User: The target is ribose 5-phosphate isomerase B from Clostridia.

Target sequence: MKIGFGNDHAARGEIRAELMEHLKSRGHEVVDFGYAGEGAADYPVYARKVAHAVLSGEVECGILVCGTGIGMSIAANKVHGIRCAVCPDAYSAEKAREHNNANMIAIGARVVGPESLKVIMDSYLGATYNPKYDHRIAQIAEIEQAGE

Starting antibody Fv, numbered sequentially along each chain: VH: EVKLHQSGAELVNPGASVKISCKAPGYTSAVNGIEWVKQRPGHGLEWIGEINLKNGKANYNEKFKDKATFTADTSSNTAYMQLSSLTSDDSAVYYCAKEAIVYWGQGTTVTVSS VL: DIELTQSPSSMYASLGERVTITCKASQDVDDALNWFQQKPGKSPKTLIYHSDDLLDGVPSRFSGSGSGQDYSLIISSLEFEDMGIYYCLQHDKNSGTFGGGTKLELK

The predicted pose of the binder on its target:
């Protein structure tokens, strides 16, 4: 699977490299949208980059890593067409795809350790959406299009 | 609410083929599936199968896999069903549907002349 | 193949009466069960999605219930406009089967 990877400063350095290498070891292609620099990062910038890559078809899905996953998920969900789920555990990650057809997930490097982050990513990527939920997915899109 | 618009009624000869269209005006890419249903006069409803408008992947009910062929035109947001080797048993109203068969097209009546 | 047994095949009911129509699947369909109403010469109209989700614009006298193999459509107080044929549909795992229908007629 071709995956867009984005992070903030909470997941820089060794943690982001370890996570991306894990995805590659599972046979995925990873497109790195950063942040690879030093110091603090404006997390909405990187959430937005991955979100647009998902919408354009440059990548098949997006994975965002920050301290909790919450801020990057909020930012990504402001981009029309994105369904980004905060996934604190493997069950949530599986259901994010299976029931809600999340095209992005966000995970927290300060919430769980690196091995748990890998399990969460694998659970999301290994799940298959069930189209019986299509009407509910369409209702989410209707809220978005209404501009409420 | 999505409105599905189907092509008009068809009167066809036995052994011929017919192609029915289903257009989803105002469609967005949030949900891509279009489904097809057969209803013969005085009979119930039968699910024929589905097609994904984005990638063209089709899934057929085994009963219809040698009868129906689905195609899609992503640019016009239109699904097509071709029925081949027509017999009197193929005379029916055919519906398209969307969002896990929540919204229905108006139906297309196919009449196979004897 | 999943079979749906819809009961009754037809029924008579009085205005204001509570009406129950049942649909039994040959195996667990995991709430992937819709209900439709069809009037003569018209397309089916979806009433209930995913076992018990009432669609917008459908009168609140309609409700759905059930799980696993056993599902019901309930009309709490029958109105004249509710006459027609009712169908159930299972739609799980990229498959679909309709019930045989229930014709609802005024007594």
């Amino acid at each position: 699977m071709k995956i867009g990877f984005g992070n903030d400063h909470a997941a820089r350095g060794e943690i982001r490299a370890e996570l991306m290498e894990h995805l590659k070891s599972r046979g995925h292609e990873v497109v790195d949208f950063g942040y690879a620099g030093e110091g603090a990062a404006d997390y909405p910038v990187y959430a937005r980059k991955v979100a647009h890559a998902v919408l354009s078809g440059e990548v098949e899905c997006g994975i965002l890593v920050c301290g909790t996953g919450i801020g990057m998920s909020i930012a990504a969900n402001k981009v029309h067409g994105i369904r980004c789920a905060v996934c604190p555990d493997a069950y949530s990650a599986e259901k994010a795809r299976e029931h809600n057809n999340a095209n992005m997930i966000a995970i927290g490097a300060r919430v769980v350790g690196p091995e748990s982050l890998k399990v969460i990513m694998d659970s999301y990527l290994g799940a298959t959406y069930n189209p019986k939920y299509d009407h509910r997915i369409a209702q989410i899109a209707e809220i978005e299009q209404a501009g409420e | 609410e999505v409105k599905l618009h189907q092509s008009g009624a068809e009167l066809v000869n036995p052994g011929a083929s017919v192609k029915i269209s289903c257009k989803a005006p105002g469609y967005t890419s949030a949900v891509n599936g279009i489904e097809w249903v057969k209803q013969r006069p005085g009979h119930g409803l039968e699910w024929i199968g589905e097609i994904n408008l984005k990638n063209g992947k089709a899934n057929y009910n085994e009963k219809f896999k040698d009868k129906a062929t689905f195609t899609a035109d992503t640019s016009s947001n239109t699904a097509y069903m071709q029925l081949s080797s027509l017999t009197s048993d193929d005379s029916a109203v055919y519906y398209c549907a969307k969002e896990a068969i929540v919204y229905w097209g108006q139906g297309t009546t196919v009449t196979v002349s004897s | 193949d999943i079979e749906l047994t819809q009961s009754p095949s037809s029924m008579y009911a009085s205005l204001g009466e509570r009406v129950t129509i049942t649909c039994k699947a040959s195996q667990d369909v995991d709430d992937a069960l819709n209900w439709f109403q069809q009037k003569p010469g018209k397309s089916p109209k979806t009433l209930i999605y995913h076992s018990d989700d009432l669609l917008d614009g459908v009168p609140s006298r309609f409700s759905g219930s059930g799980s696993g193999q056993d599902y019901s459509l309930i009309i709490s107080s029958l109105e004249f406009e509710d006459m027609g044929i009712y169908y159930c549909l299972q739609h799980d795992k990229n498959s679909g089967t309709f019930g045989g229908g229930t014709k609802l007629e005024l007594k």

Advisor: The structures and effects described here are computed predictions, plausible but not measured.

User: What does the light-chain replacement L:A32E do?

Advisor: It is strongly disfavored by the calculation. L:Ala32 rests against the target's Lys132, and with glutamate there is no reliable binding pose. An acid might seem a good partner for lysine, but this spot probably lacks room for it. The starting design remains the running best.

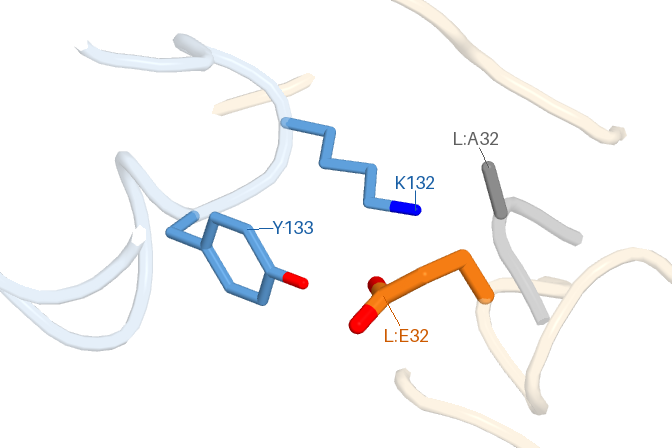
L:A32E near target Lys132 and Tyr133, with the old side chain gray, the new one orange and target residues blue. Here and below, any dashes link polar atoms that lie close in one sampled model; only those that persist from model to model count as bonds in the text.

User: And H:G33R, in the heavy chain?

Advisor: This is predicted to boost binding. H:Gly33, in CDR-H1, has no consistent contact with the target, whereas arginine lies against target Pro131 and forms a salt bridge with Asp134. Its long, positively charged side chain appears to span an unused gap. This variant becomes the running best.

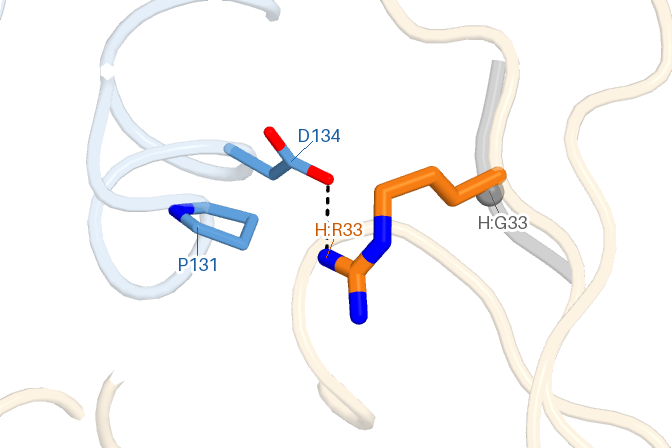
H:G33R with target Pro131 and Asp134.

User: What about H:R33D together with L:D92Y?

Advisor: That variant is expected to be a much weaker binder, and it has no dependable pose. It puts a negative charge where H:Arg33 pairs with target Asp134. It also removes L:Asp92, which hydrogen-bonds to target Asn130 and forms a salt bridge with Lys132. Either replacement could be responsible.

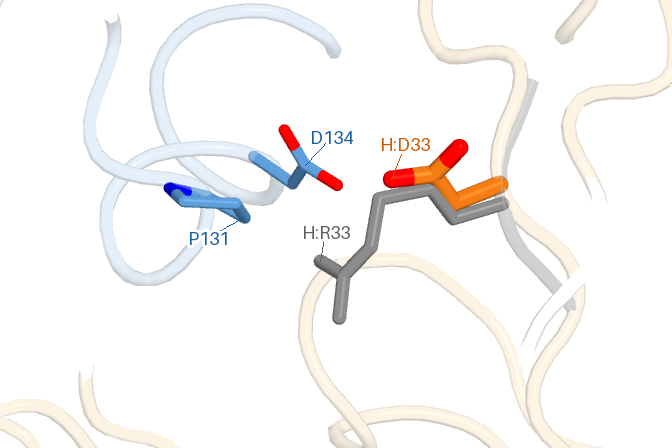
H:R33D with target Pro131 and Asp134.

User: How does H:R33K fare?

Advisor: It is predicted to diminish binding. Lysine keeps the charge but only grazes target Pro131 and Asp134. Arginine's extra reach and broad guanidinium group probably matter as well as its charge, and H:Arg33 stays.

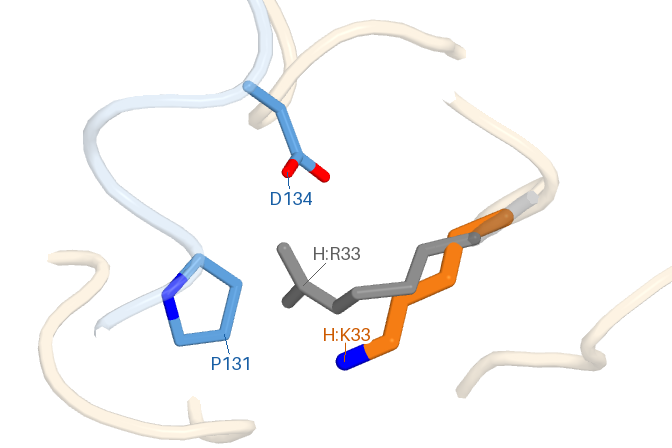
H:R33K beside target Pro131 and Asp134.

User: What happens with H:Y103F?

Advisor: Predicted binding is about the same, so the running best keeps tyrosine. Both rings sit against target His135, suggesting that the hydroxyl adds little at this CDR-H3 position.

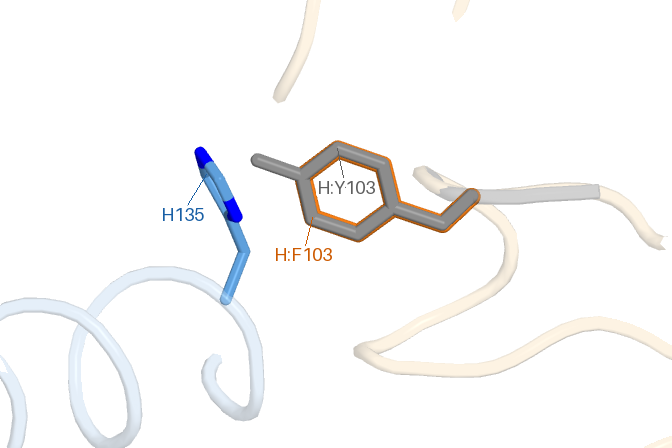
H:Y103F beside target His135.

User: And H:T28N with L:H91M?

Advisor: The calculation shows no clear preference, and neither replacement is kept. Neither side chain at H:28 engages the target consistently, and methionine at L:91 merely brushes target Lys132, as histidine does. Nearby, L:Lys93 loses its backbone hydrogen bond to target Asn130, without evident net cost.

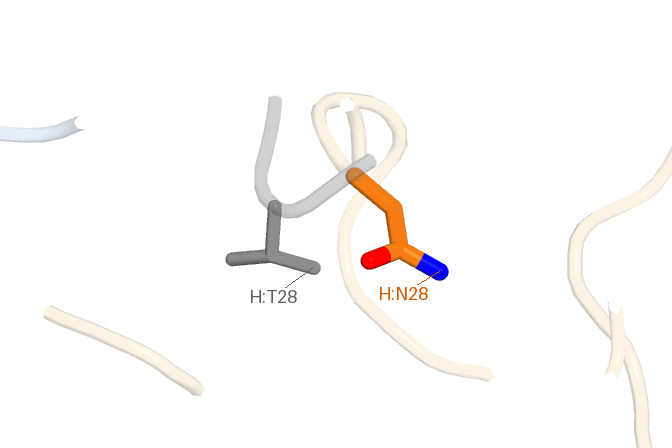
H:T28N, with no target residue near enough to draw.

User: What do L:Y49M and L:D92E do together?

Advisor: They are predicted to diminish binding sharply. The framework residue L:Tyr49 lies against target His135 and Arg136, while methionine reaches only His135. Glutamate at L:92 retains the salt bridge to target Lys132, but both it and L:Lys93 lack the former hydrogen bonds to Asn130. The missing ring and the longer acid may each contribute.

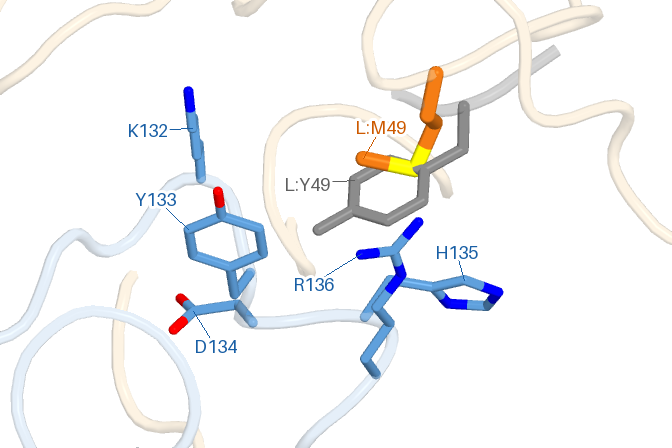
L:Y49M with target residues Lys132 through Arg136.

User: How about L:Y49F with L:D92F?

Advisor: The calculation strongly disfavors this pair and yields no trustworthy pose. L:49 keeps a ring but loses its hydroxyl, while phenylalanine at L:92 cannot make aspartate's polar bonds to target Asn130 and Lys132. Losing those bonds is a plausible cause, though the two replacements cannot be separated here.

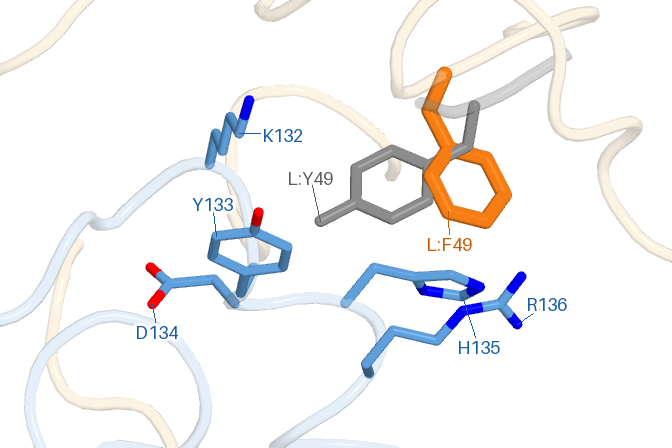
L:Y49F with target residues Lys132 through Arg136.

User: And L:Y49L with L:K93R?

Advisor: This variant is expected to be a weaker binder. Leucine at L:49 touches target His135 but misses Arg136. At L:93, a backbone hydrogen bond to target Asn130 gives way to a salt bridge with Glu98, hydrogen bonds to the backbone of Thr128 and Tyr129, and packing against Thr128 and Asn130.

Meanwhile, L:Asp30 and L:Asp92 both lose their salt bridges to target Lys132, and L:Asp30 also loses its backbone hydrogen bond to it. The new contacts apparently do not repay these losses.

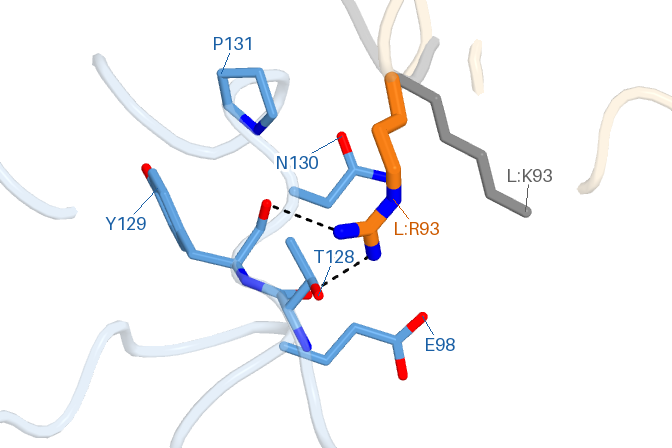
L:K93R with target Glu98 and Thr128 through Pro131.

User: What is the effect of L:D30W plus L:D53Y?

Advisor: Binding is predicted to fall steeply, with no convincing pose left. L:Asp30 pairs with target Lys132, and L:Asp53 with Arg136. Bulky neutral rings cannot supply either salt bridge and may also crowd the interface, though each replacement's share is unknown.

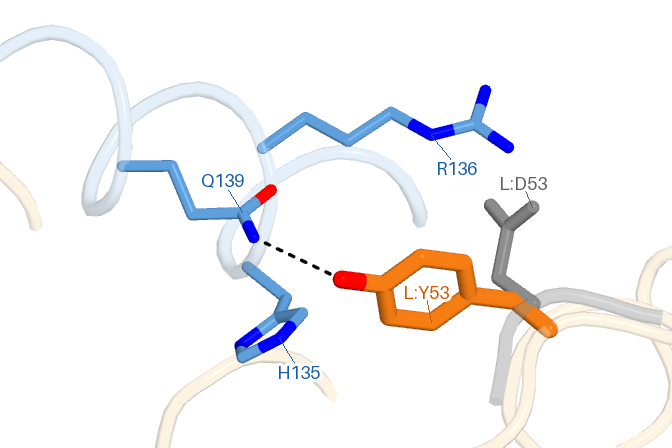
L:D53Y with target His135, Arg136 and Gln139.

User: What does L:D92R do alone?

Advisor: It is heavily disfavored by the calculation, and the variant has no reliable pose. Aspartate's bonds to target Asn130 and Lys132 are traded for a large positive side chain that likely repels the lysine. This single replacement shows that L:92 is sensitive in its own right.

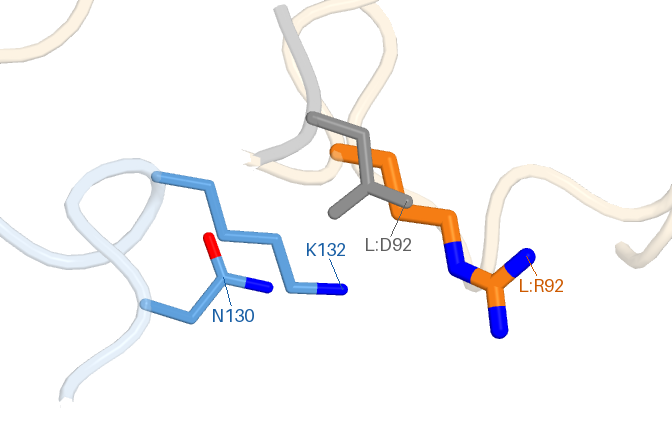
L:D92R with target Asn130 and Lys132.

User: And H:V31I with L:Y49F?

Advisor: The pair is predicted to diminish binding. Isoleucine meets the same target residues as valine: Asp134, Ile137 and Ala138. Phenylalanine keeps target His135 but loses Arg136. Elsewhere, L:Leu55 gains contact with His135, and H:Glu99 no longer sits near the like-charged target Glu142. The lost Arg136 contact may outweigh these changes, but isoleucine's bulk could also hurt. The running best still carries only H:G33R.

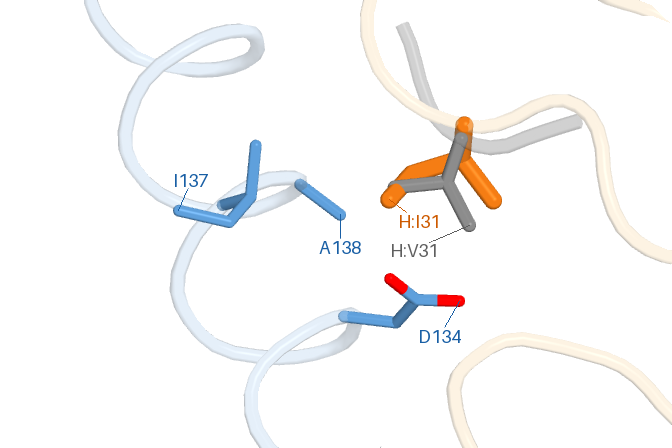
H:V31I with target Asp134, Ile137 and Ala138.

User: What about H:N52D with H:I101F?

Advisor: This variant is favored by the calculation and becomes the running best. Neither position contacts the target consistently, before or after. L:His91 now settles against target Lys132, while L:Lys93 loses its backbone hydrogen bond to Asn130. An indirect effect on loop shape is possible, but the contacts neither explain the gain nor assign it to one replacement.

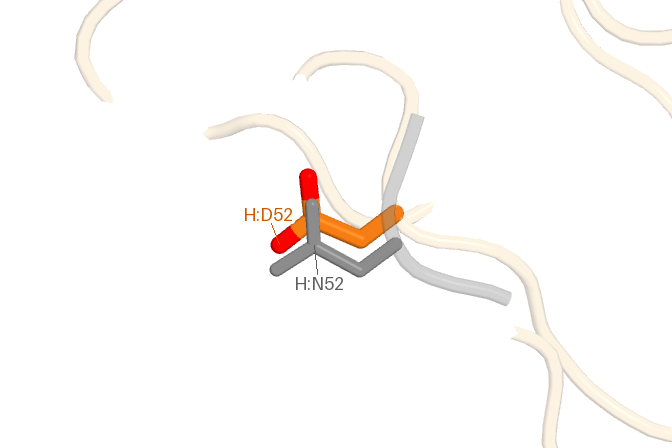
H:N52D, with no target residue near enough to draw.

User: How does H:T28N fare alone on this background?

Advisor: The variant is expected to be a stronger binder, and the replacement is carried forward. Threonine and asparagine both only skim target Gln145, so the contacts offer no explanation. The earlier neutral result involved L:H91M and a different background, either of which could account for the difference.

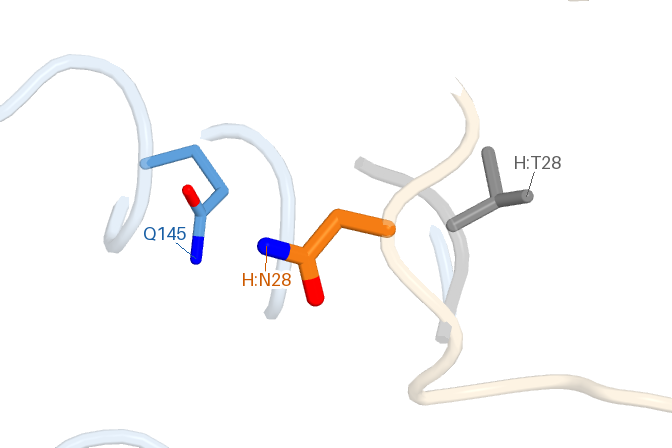
H:T28N near target Gln145.

User: And H:A100R with L:Y49W?

Advisor: Predicted binding hardly changes, so the running best stands. H:Ala100 touches target Lys132, whereas arginine lies against Pro131 and Asp134. Tryptophan keeps contact with target His135 and Arg136 but lacks the hydrogen bond that L:Tyr49 makes to the Lys132 backbone in the running best. L:His50 also loses contact with Arg136. Gains and losses may cancel.

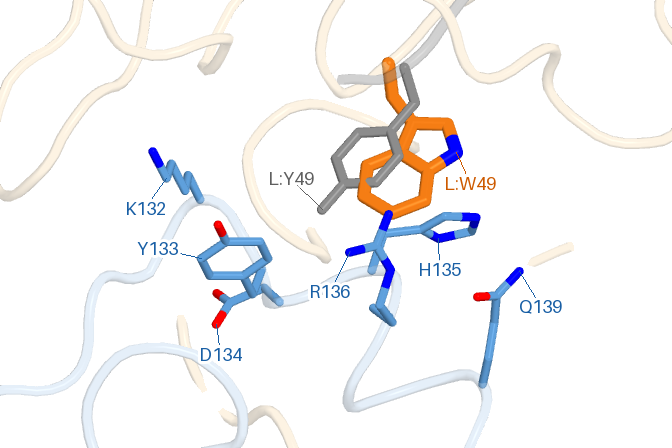
L:Y49W with target Lys132 through Arg136, and Gln139.

User: Which design is best overall?

Advisor: It carries H:T28N, H:G33R, H:N52D and H:I101F. The calculation strongly favors it over the start, although its modelled interface is only moderately certain.

Its sequence: VH: EVKLHQSGAELVNPGASVKISCKAPGYNSAVNRIEWVKQRPGHGLEWIGEIDLKNGKANYNEKFKDKATFTADTSSNTAYMQLSSLTSDDSAVYYCAKEAFVYWGQGTTVTVSS VL: DIELTQSPSSMYASLGERVTITCKASQDVDDALNWFQQKPGKSPKTLIYHSDDLLDGVPSRFSGSGSGQDYSLIISSLEFEDMGIYYCLQHDKNSGTFGGGTKLELK

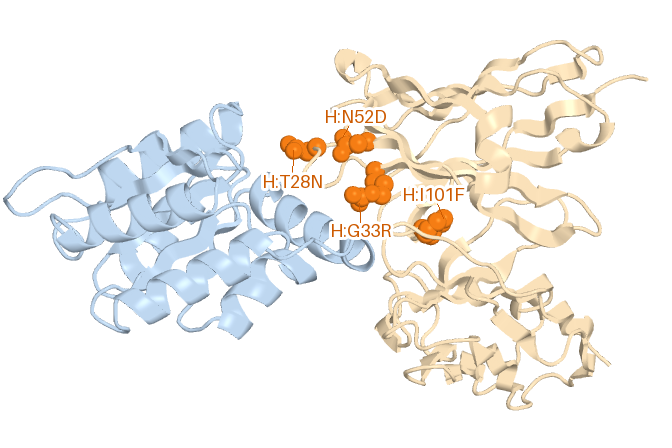
The whole final complex, with the target pale blue, the binder pale orange and side chains that differ from the start as orange spheres.

User: What does this target want from a binder?

Advisor: The predictions favor matching the charges along target Asn130 to Arg136. That means aspartates at L:30 and L:92 for Lys132, aspartate at L:53 for Arg136, and arginine at H:33 for Asp134.

Close packing surrounds these pairs. Small L:Ala32 fits against target Lys132, H:Val31 covers Ile137 and Ala138, and H:Glu99, H:Val102 and either tyrosine or phenylalanine at H:103 meet His135. At L:49, the predictions seem to favor a ring that reaches both His135 and Arg136, as tyrosine and tryptophan do, though no variant changes that position alone. H:Asn28 and the pair H:Asp52 and H:Phe101 are also favored, for unclear reasons.

The predictions argue against glutamate at L:32, lysine at H:33, a positive charge at L:92, swapping the interface aspartates for aromatic rings, and gaining peripheral contacts at the expense of the salt bridges to Lys132.